How does a binder grip a surface where aromatic rings and greasy side chains lie among acids, bases and exposed backbone? Covering nonpolar groups releases water favorably, but covering a polar group is costly unless it gains a partner. Here the surface belongs to a nuclear transport factor 2 family protein from Gammaproteobacteria, and the binder is a nanobody with three variable loops, CDR1 to CDR3.

Target sequence, possibly one domain of the protein: MNDSKKLEHFLHVQVEHWNKGDKEGFLGCYRDIAENGLDIEYVGYPKADPWVTLNAMWDQEREKIRIDILAAIVSGNEAACHHRNNRTTGEPATHTIELYKFENGHLSARYFIGR

Starting nanobody: QVQLVETGGGLVQAGGSLRLSCAASGRTDGIPITAWFRQAPGTEREFVALIIFGFLSFYADSVKGRFVISRDNDKNMAYLQMNSLKSEDTAIYYCGATSRPLSEDLSYEDNMDYWGQGTQVTVSS

Every structure and binding verdict below is a prediction from a modeled interface, not a measurement. Numbering runs sequentially along each chain, without an antibody scheme. All mutations are in the binder, and target residues are labelled as such. Each mutant is compared with its parent, the best design so far.

## Mutant 1

The starting nanobody has no reliable pose, so Pro32 (CDR1) and Ser57 (CDR2) have no known contacts. A colleague expects Pro32Gly/Ser57Tyr to bind more poorly. Does the prediction agree?

Result: Yes, predicted binding is weaker, and the parent stays. The mutant also lacks a reliable pose, so the comparison is uncertain and contacts cannot explain it.

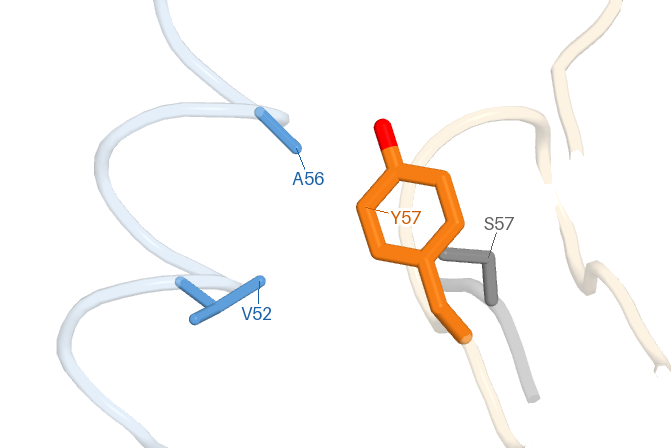
Ser57Tyr near target Val52 and Ala56, with the old side chain gray, the new one orange and target residues blue, as in all close-ups. These views use one predicted model apiece and draw its polar contacts as dashes; the description keeps to bonds found in a majority of the models.

## Mutant 2

Ile33 (CDR1) and Phe53 (CDR2) likewise have no assignable contacts. Is predicted binding better after Ile33Val/Phe53Tyr, or not?

Result: Better, yes, and this becomes the parent. A credible pose appears, with Val33 against target Tyr45, and Tyr53 against target Tyr42, Tyr45 and Ile113. Tyrosine plausibly suits this partly exposed aromatic patch by offering a ring with a polar tip, though either mutation could be responsible.

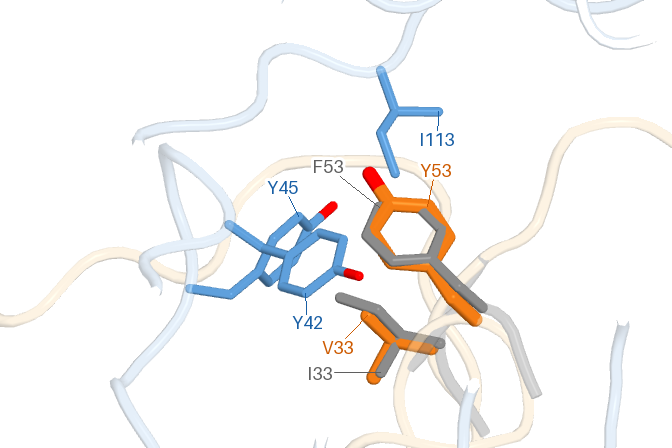
Phe53Tyr and Ile33Val with target Tyr42, Tyr45 and Ile113.

## Mutant 3

Gly54 (CDR2) grazes target Gln60, and Arg100 (CDR3) grazes target Tyr45. Does Gly54Ser/Arg100Met weaken or strengthen predicted binding?

Result: It strengthens it, and both mutations are kept. Ser54 hydrogen-bonds to Glu61 on the target helix, while Met100 still only brushes target Tyr45. Giving the carboxylate a partner is the likelier explanation, but removing arginine's charge may also matter.

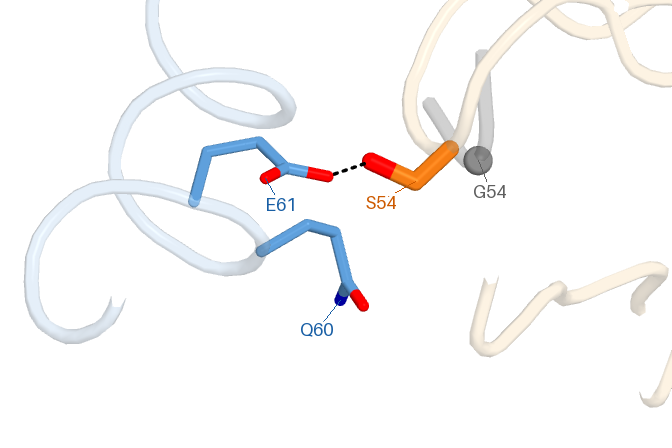
Gly54Ser with target Gln60 and Glu61.

## Mutant 4

Pro32 brushes target Tyr45, and Leu56 (CDR2) rests on target Tyr42. Leu102 (CDR3) lies against target Tyr45 and Pro46 and makes a backbone-to-backbone hydrogen bond with target Gly44. Is a colleague right to expect poorer binding from Pro32Ile/Leu56Phe/Leu102Tyr?

Result: Yes, predicted binding is far weaker. The pose shifts: Ile32 reaches target Ile113, Phe56 spreads over target Ile40, Glu41, Tyr42, Ala48 and Thr53, and Tyr102 meets target Gly44 and Tyr45. The backbone bond disappears, and Tyr53 leaves target Tyr45. Bulkier side chains apparently gain contacts at the expense of the original fit.

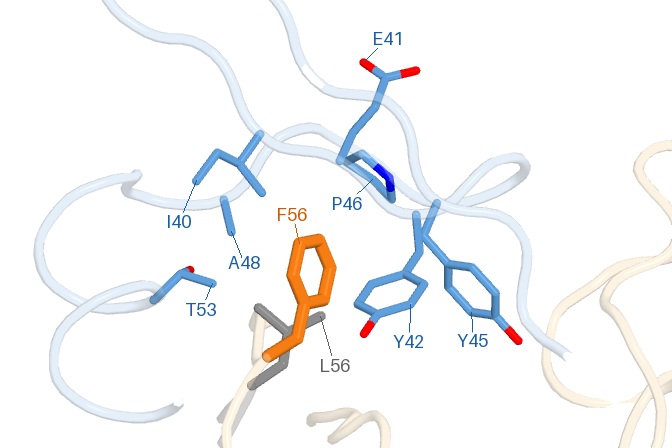
Leu56Phe with target Ile40, Glu41, Tyr42, Ala48 and Thr53.

## Mutant 5

Ile52 (CDR2) sits against target Tyr45, while Thr34 (CDR1) and Ser103 (CDR3) make no lasting target contact. Is predicted binding better after Thr34Val/Ile52Val/Ser103Asp?

Result: It is better, and all three carry forward. Val52 keeps the contact, Val34 and Asp103 make none, and Pro32 now settles onto target Tyr45. The loops may fit more closely around that ring, but no single mutation can be credited.

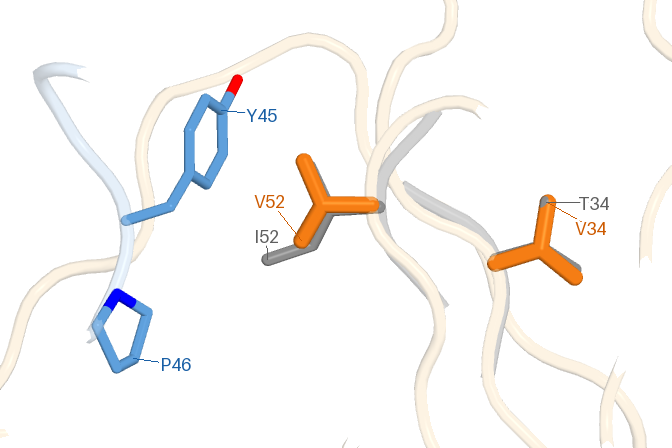
Ile52Val and Thr34Val with target Tyr45 and Pro46.

## Mutant 6

Phe58 (CDR2) covers target Pro46, Lys47 and Ala48, and Tyr108 (CDR3) just reaches target Pro46. Does Phe58Leu/Tyr108Arg weaken or strengthen predicted binding?

Result: It weakens it greatly, leaving no reliable pose. Aromatic faces pack well against proline, so removing both rings may cost the binder its hold on this target loop.

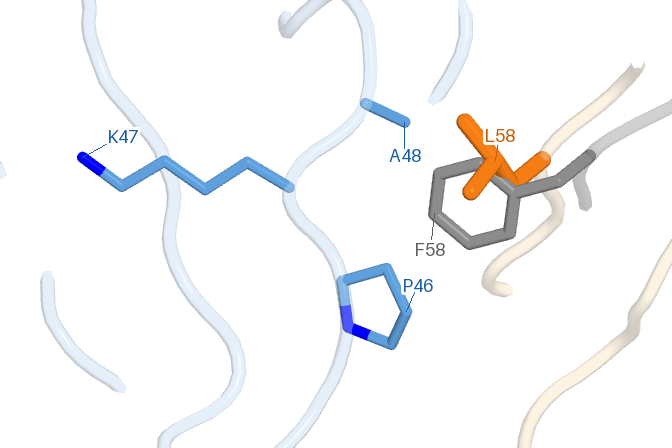
Phe58Leu with target Pro46, Lys47 and Ala48.

## Mutant 7

Phe55 (CDR2) contacts target Tyr42 and the helix residues Thr53, Ala56 and Met57, while Leu56 also touches target Tyr42. A colleague thinks Phe55Leu/Leu56Tyr will bind more poorly. Does the model agree?

Result: Yes, predicted binding falls sharply, and no credible pose remains. Leucine may be too small to span strand and helix, or tyrosine too large for the neighboring position.

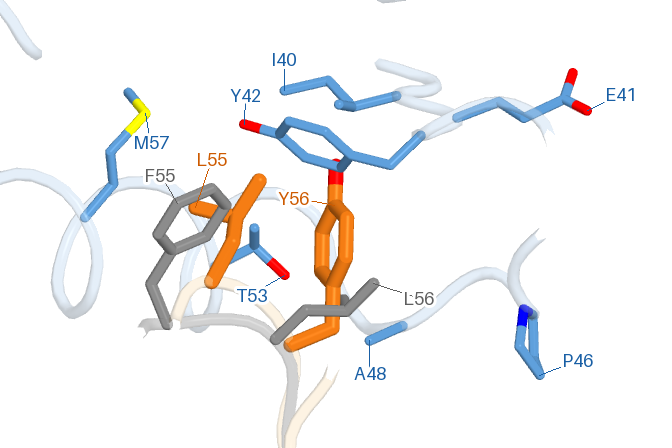
Phe55Leu and Leu56Tyr laid onto the parent's pose, with target Tyr42, Thr53 and Met57.

## Mutant 8

Phe55 spans the target's strand and helix, Leu102 holds target Gly44 and Tyr45, and Tyr108 grazes target Pro46. Is predicted binding better after Phe55Arg/Leu102Phe/Tyr108Arg, or not?

Result: Not better; it is far worse, without a dependable pose. Arg55 would put a charge into a largely nonpolar site, a plausible penalty that cannot be separated from the other two changes.

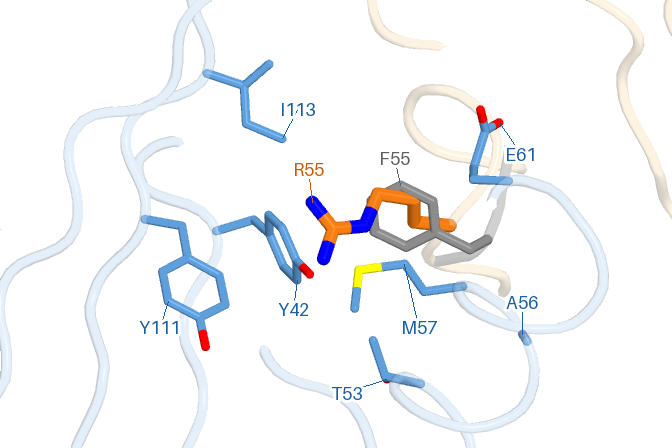
Phe55Arg laid onto the parent's pose, with target Tyr42, Thr53, Ala56, Met57 and Glu61.

## Mutant 9

Val52 and Leu102 both touch target Tyr45, and Leu102 bonds to the backbone of target Gly44. Does Val52Gly/Leu102Pro weaken or strengthen predicted binding?

Result: It weakens it severely, and the pose becomes unreliable. Glycine has no side chain to pack, while proline lacks an amide hydrogen and constrains the backbone. Either could undo the grip on this loop.

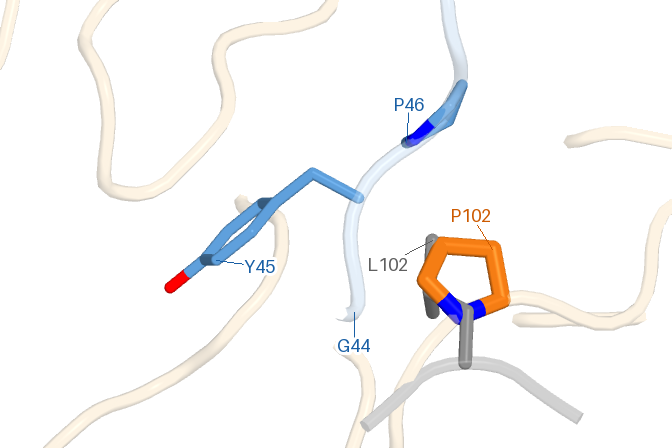
Leu102Pro with target Gly44, Tyr45 and Pro46.

## Mutant 10

Leu102 engages target Gly44 and Tyr45, while Tyr108 skims target Pro46. Would you share a colleague's expectation that Leu102Tyr/Tyr108Phe binds more poorly?

Result: The prediction supports your colleague by a wide margin. Tyr102 lies against target Tyr45 and Pro46 but loses the backbone bond, and Phe108 makes no lasting contact. The ring at 102 may keep the two backbones from aligning.

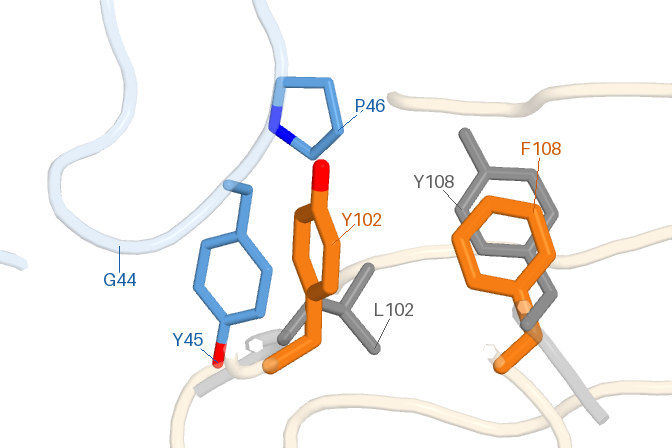
Leu102Tyr and Tyr108Phe with target Gly44, Tyr45 and Pro46.

## Mutant 11

Pro32 rests on target Tyr45, and Leu106 (CDR3) has no stable target contact. Is predicted binding better after Pro32Asn/Leu106Gly?

Result: Better, yes, making this the parent. Asn32 hydrogen-bonds to target Tyr45, and Tyr108 now packs against target Pro46. A polar partner for the tyrosine probably helps, and Gly106, though making no contact, may let CDR3 settle.

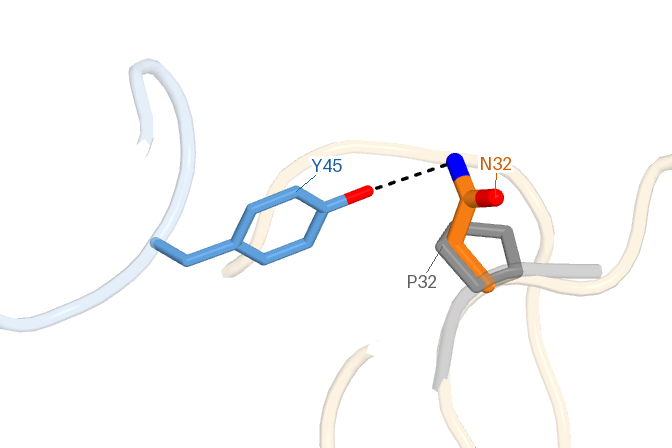
Pro32Asn with target Tyr45.

## Mutant 12

Phe55 now touches target Glu61 as well as Tyr42, Thr53, Ala56 and Met57. Leu102 holds target Gly44, Tyr45 and Pro46. Does Phe55Tyr/Leu102Gln weaken or strengthen predicted binding?

Result: It weakens it greatly. Tyr55 gains a hydrogen bond to target Tyr42 but leaves target Thr53, and Gln102 retains only target Tyr45. The pose shifts, and Asn32 trades its bond to that tyrosine for the backbone of target Gly114. The new bonds apparently cannot repay the disturbed packing and lost bond to target Gly44.

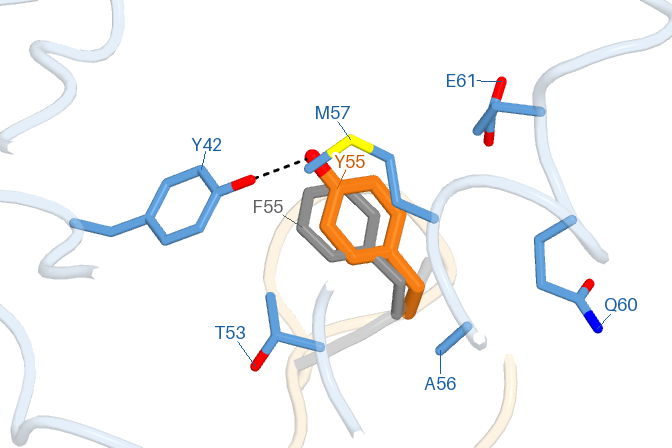
Phe55Tyr with target Tyr42, Thr53, Ala56, Met57, Gln60 and Glu61.

## Mutant 13

Tyr53 nestles among target Tyr42, Tyr45 and Ile113, and Leu56 touches target Tyr42. A colleague expects Tyr53Glu/Leu56Val to bind more poorly. Is that the prediction?

Result: Yes, predicted binding is much poorer. Glu53 forms a salt bridge with target Arg115 but gives up the ring's packing, while Val56 keeps its contact. Phe55 also loses target Thr53, and Leu102 loses target Pro46. An ion pair seems a poor exchange for that packing.

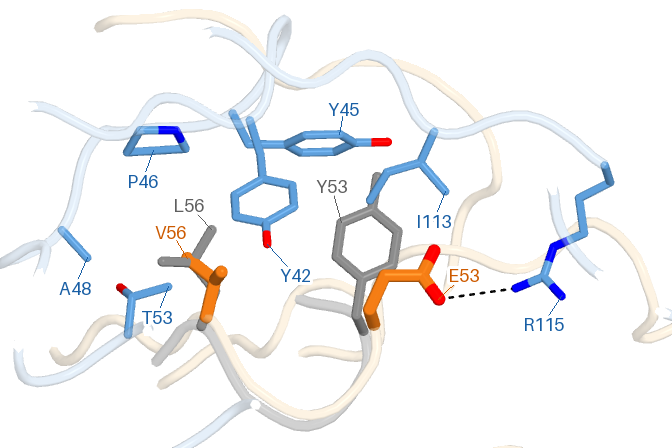
Leu56Val and Tyr53Glu with target Tyr42, Tyr45, Ile113 and Arg115.

## Mutant 14

Tyr53 contacts target Tyr42, Tyr45 and Ile113, and Ser99 (CDR3) skims target Tyr45. Is predicted binding better after Tyr53Arg/Ser99Asp, or not?

Result: No, it is far worse. Arg53 keeps target Ile113 and bonds to the backbone of target Gly114, but leaves both tyrosines. Asp99 only grazes target Arg115, and the binder's framework Asp74 loses its salt bridge to target Arg87. Lost aromatic packing is again a likely cause.

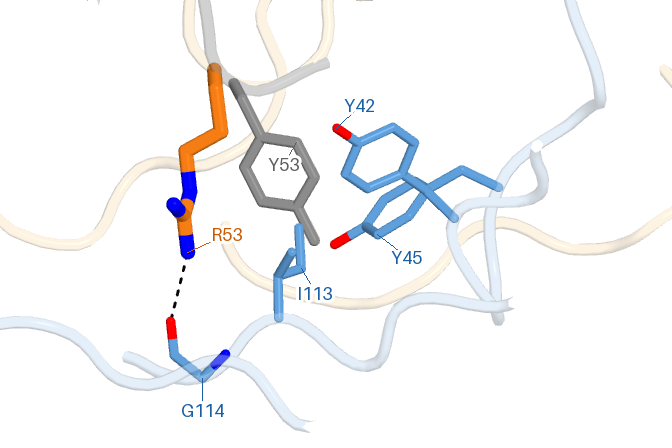
Tyr53Arg with target Tyr42, Tyr45, Ile113 and Gly114.

## Mutant 15

Tyr53 packs against both target tyrosines and Ile113, Pro101 (CDR3) rests on target Gly44, and Leu102 holds target Gly44 through Pro46. Does Tyr53Val/Pro101His/Leu102Tyr weaken or strengthen predicted binding?

Result: It weakens it markedly. Val53 only brushes target Glu61 and Ile113. His101 and Tyr102 both touch target Gly44, but the pose shifts, losing the backbone bond and Asn32's bond to target Tyr45. Valine is probably too short to replace the ring, though the CDR3 changes may be as costly.

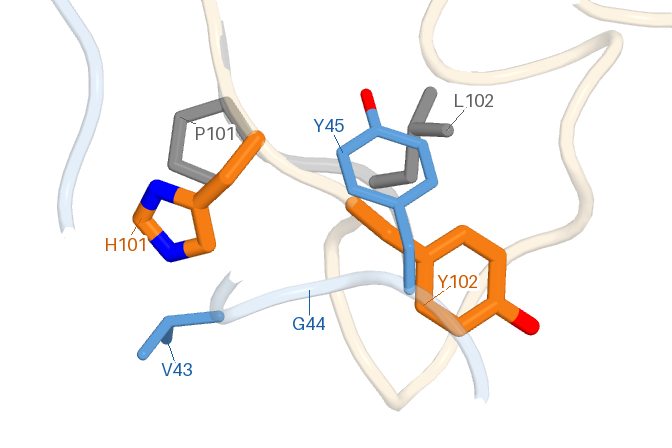
Leu102Tyr and Pro101His with target Val43, Gly44 and Tyr45, the parent laid onto the new pose.

## Mutant 16

Tyr53 and Leu56 share target Tyr42, with Tyr53 also reaching target Tyr45 and Ile113. Is a colleague right to expect poorer binding from Tyr53Asp/Leu56Ile?

Result: Yes, predicted binding drops steeply. Ile56 preserves its contact, but Asp53 loses the packing and sits near target Glu61. Repulsion between the acids probably compounds the loss.

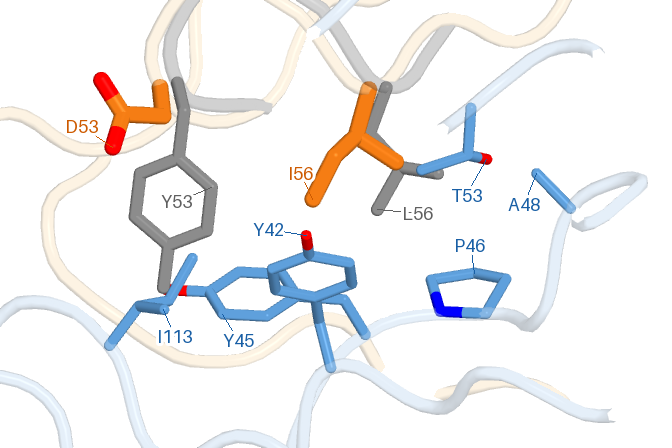
Leu56Ile and Tyr53Asp with target Tyr42, Tyr45 and Ile113.

## Mutant 17

Phe55 bridges target Tyr42 and the helix, while Leu56 touches only that tyrosine. Is predicted binding better after the swap Phe55Leu/Leu56Phe?

Result: No, it is much worse, with no trustworthy pose. Composition is unchanged, which suggests that the ring's placement matters more than overall hydrophobicity.

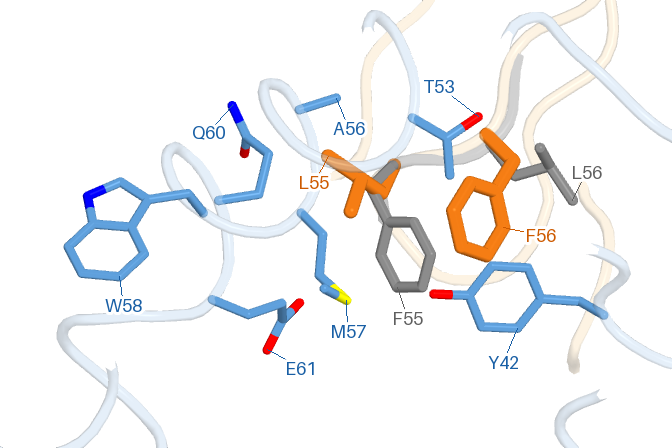
Phe55Leu and Leu56Phe laid onto the parent's pose, with target Tyr42, Thr53, Ala56, Met57 and Glu61.

## Mutant 18

Tyr53 lies against target Tyr42, Tyr45 and Ile113, and Tyr108 against target Pro46. Does Tyr53Asn/Tyr108Ala weaken or strengthen predicted binding?

Result: It weakens it greatly, and no reliable pose is found. Both small replacements probably leave nonpolar target surface uncovered, though their shares of the loss are unknown.

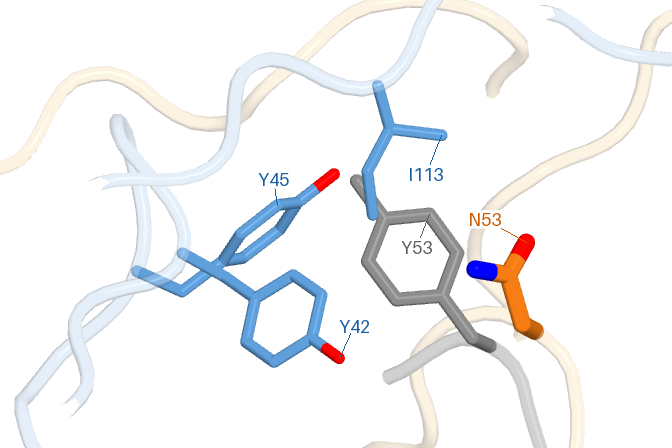
Tyr53Asn with target Tyr42, Tyr45 and Ile113.

## What the target wants

The best design is mutant 11, which has a confidently modeled interface and is predicted to bind far better than the start. It carries Pro32Asn/Ile33Val/Thr34Val/Ile52Val/Phe53Tyr/Gly54Ser/Arg100Met/Ser103Asp/Leu106Gly.

Final sequence: QVQLVETGGGLVQAGGSLRLSCAASGRTDGINVVAWFRQAPGTEREFVALIVYSFLSFYADSVKGRFVISRDNDKNMAYLQMNSLKSEDTAIYYCGATSMPLDEDGSYEDNMDYWGQGTQVTVSS

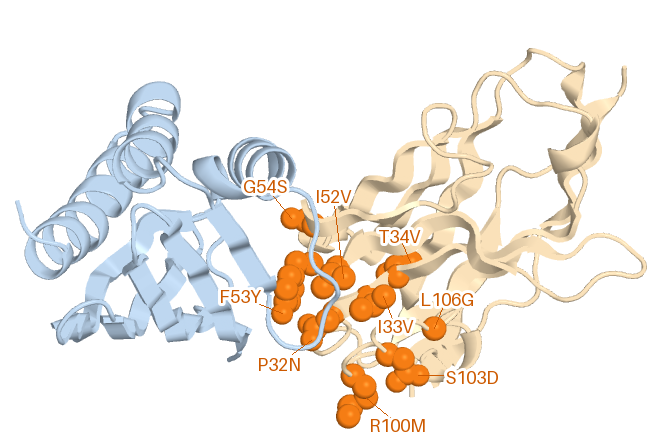
The whole final complex, target pale blue and binder pale orange, with side chains that differ from the start as orange spheres.

The predictions favor aromatic rings in specific places: Tyr53 among target Tyr42, Tyr45 and Ile113, Phe55 between target Tyr42 and the helix, Phe58 across target Pro46 to Ala48, and Tyr108 on target Pro46. Around them they favor compact aliphatic side chains, with Val33 and Val52 on target Tyr45 and Leu56 on target Tyr42. Pro101 and Leu102 fit the target loop, where leucine supports a backbone bond to target Gly44 that no modeled replacement retains.

Small polar side chains are favored where they add to this packing, as with Asn32 on target Tyr45 and Ser54 on target Glu61. The binder's Asp74, never mutated, pairs with target Lys64 and Arg87 despite lying near target Glu91.

The predictions argue against charged or small residues at 53, replacing Phe55, putting rings at 56 or 102, and trading established packing for a new polar contact. Because every mutant combines changes, these preferences remain inferences about individual positions.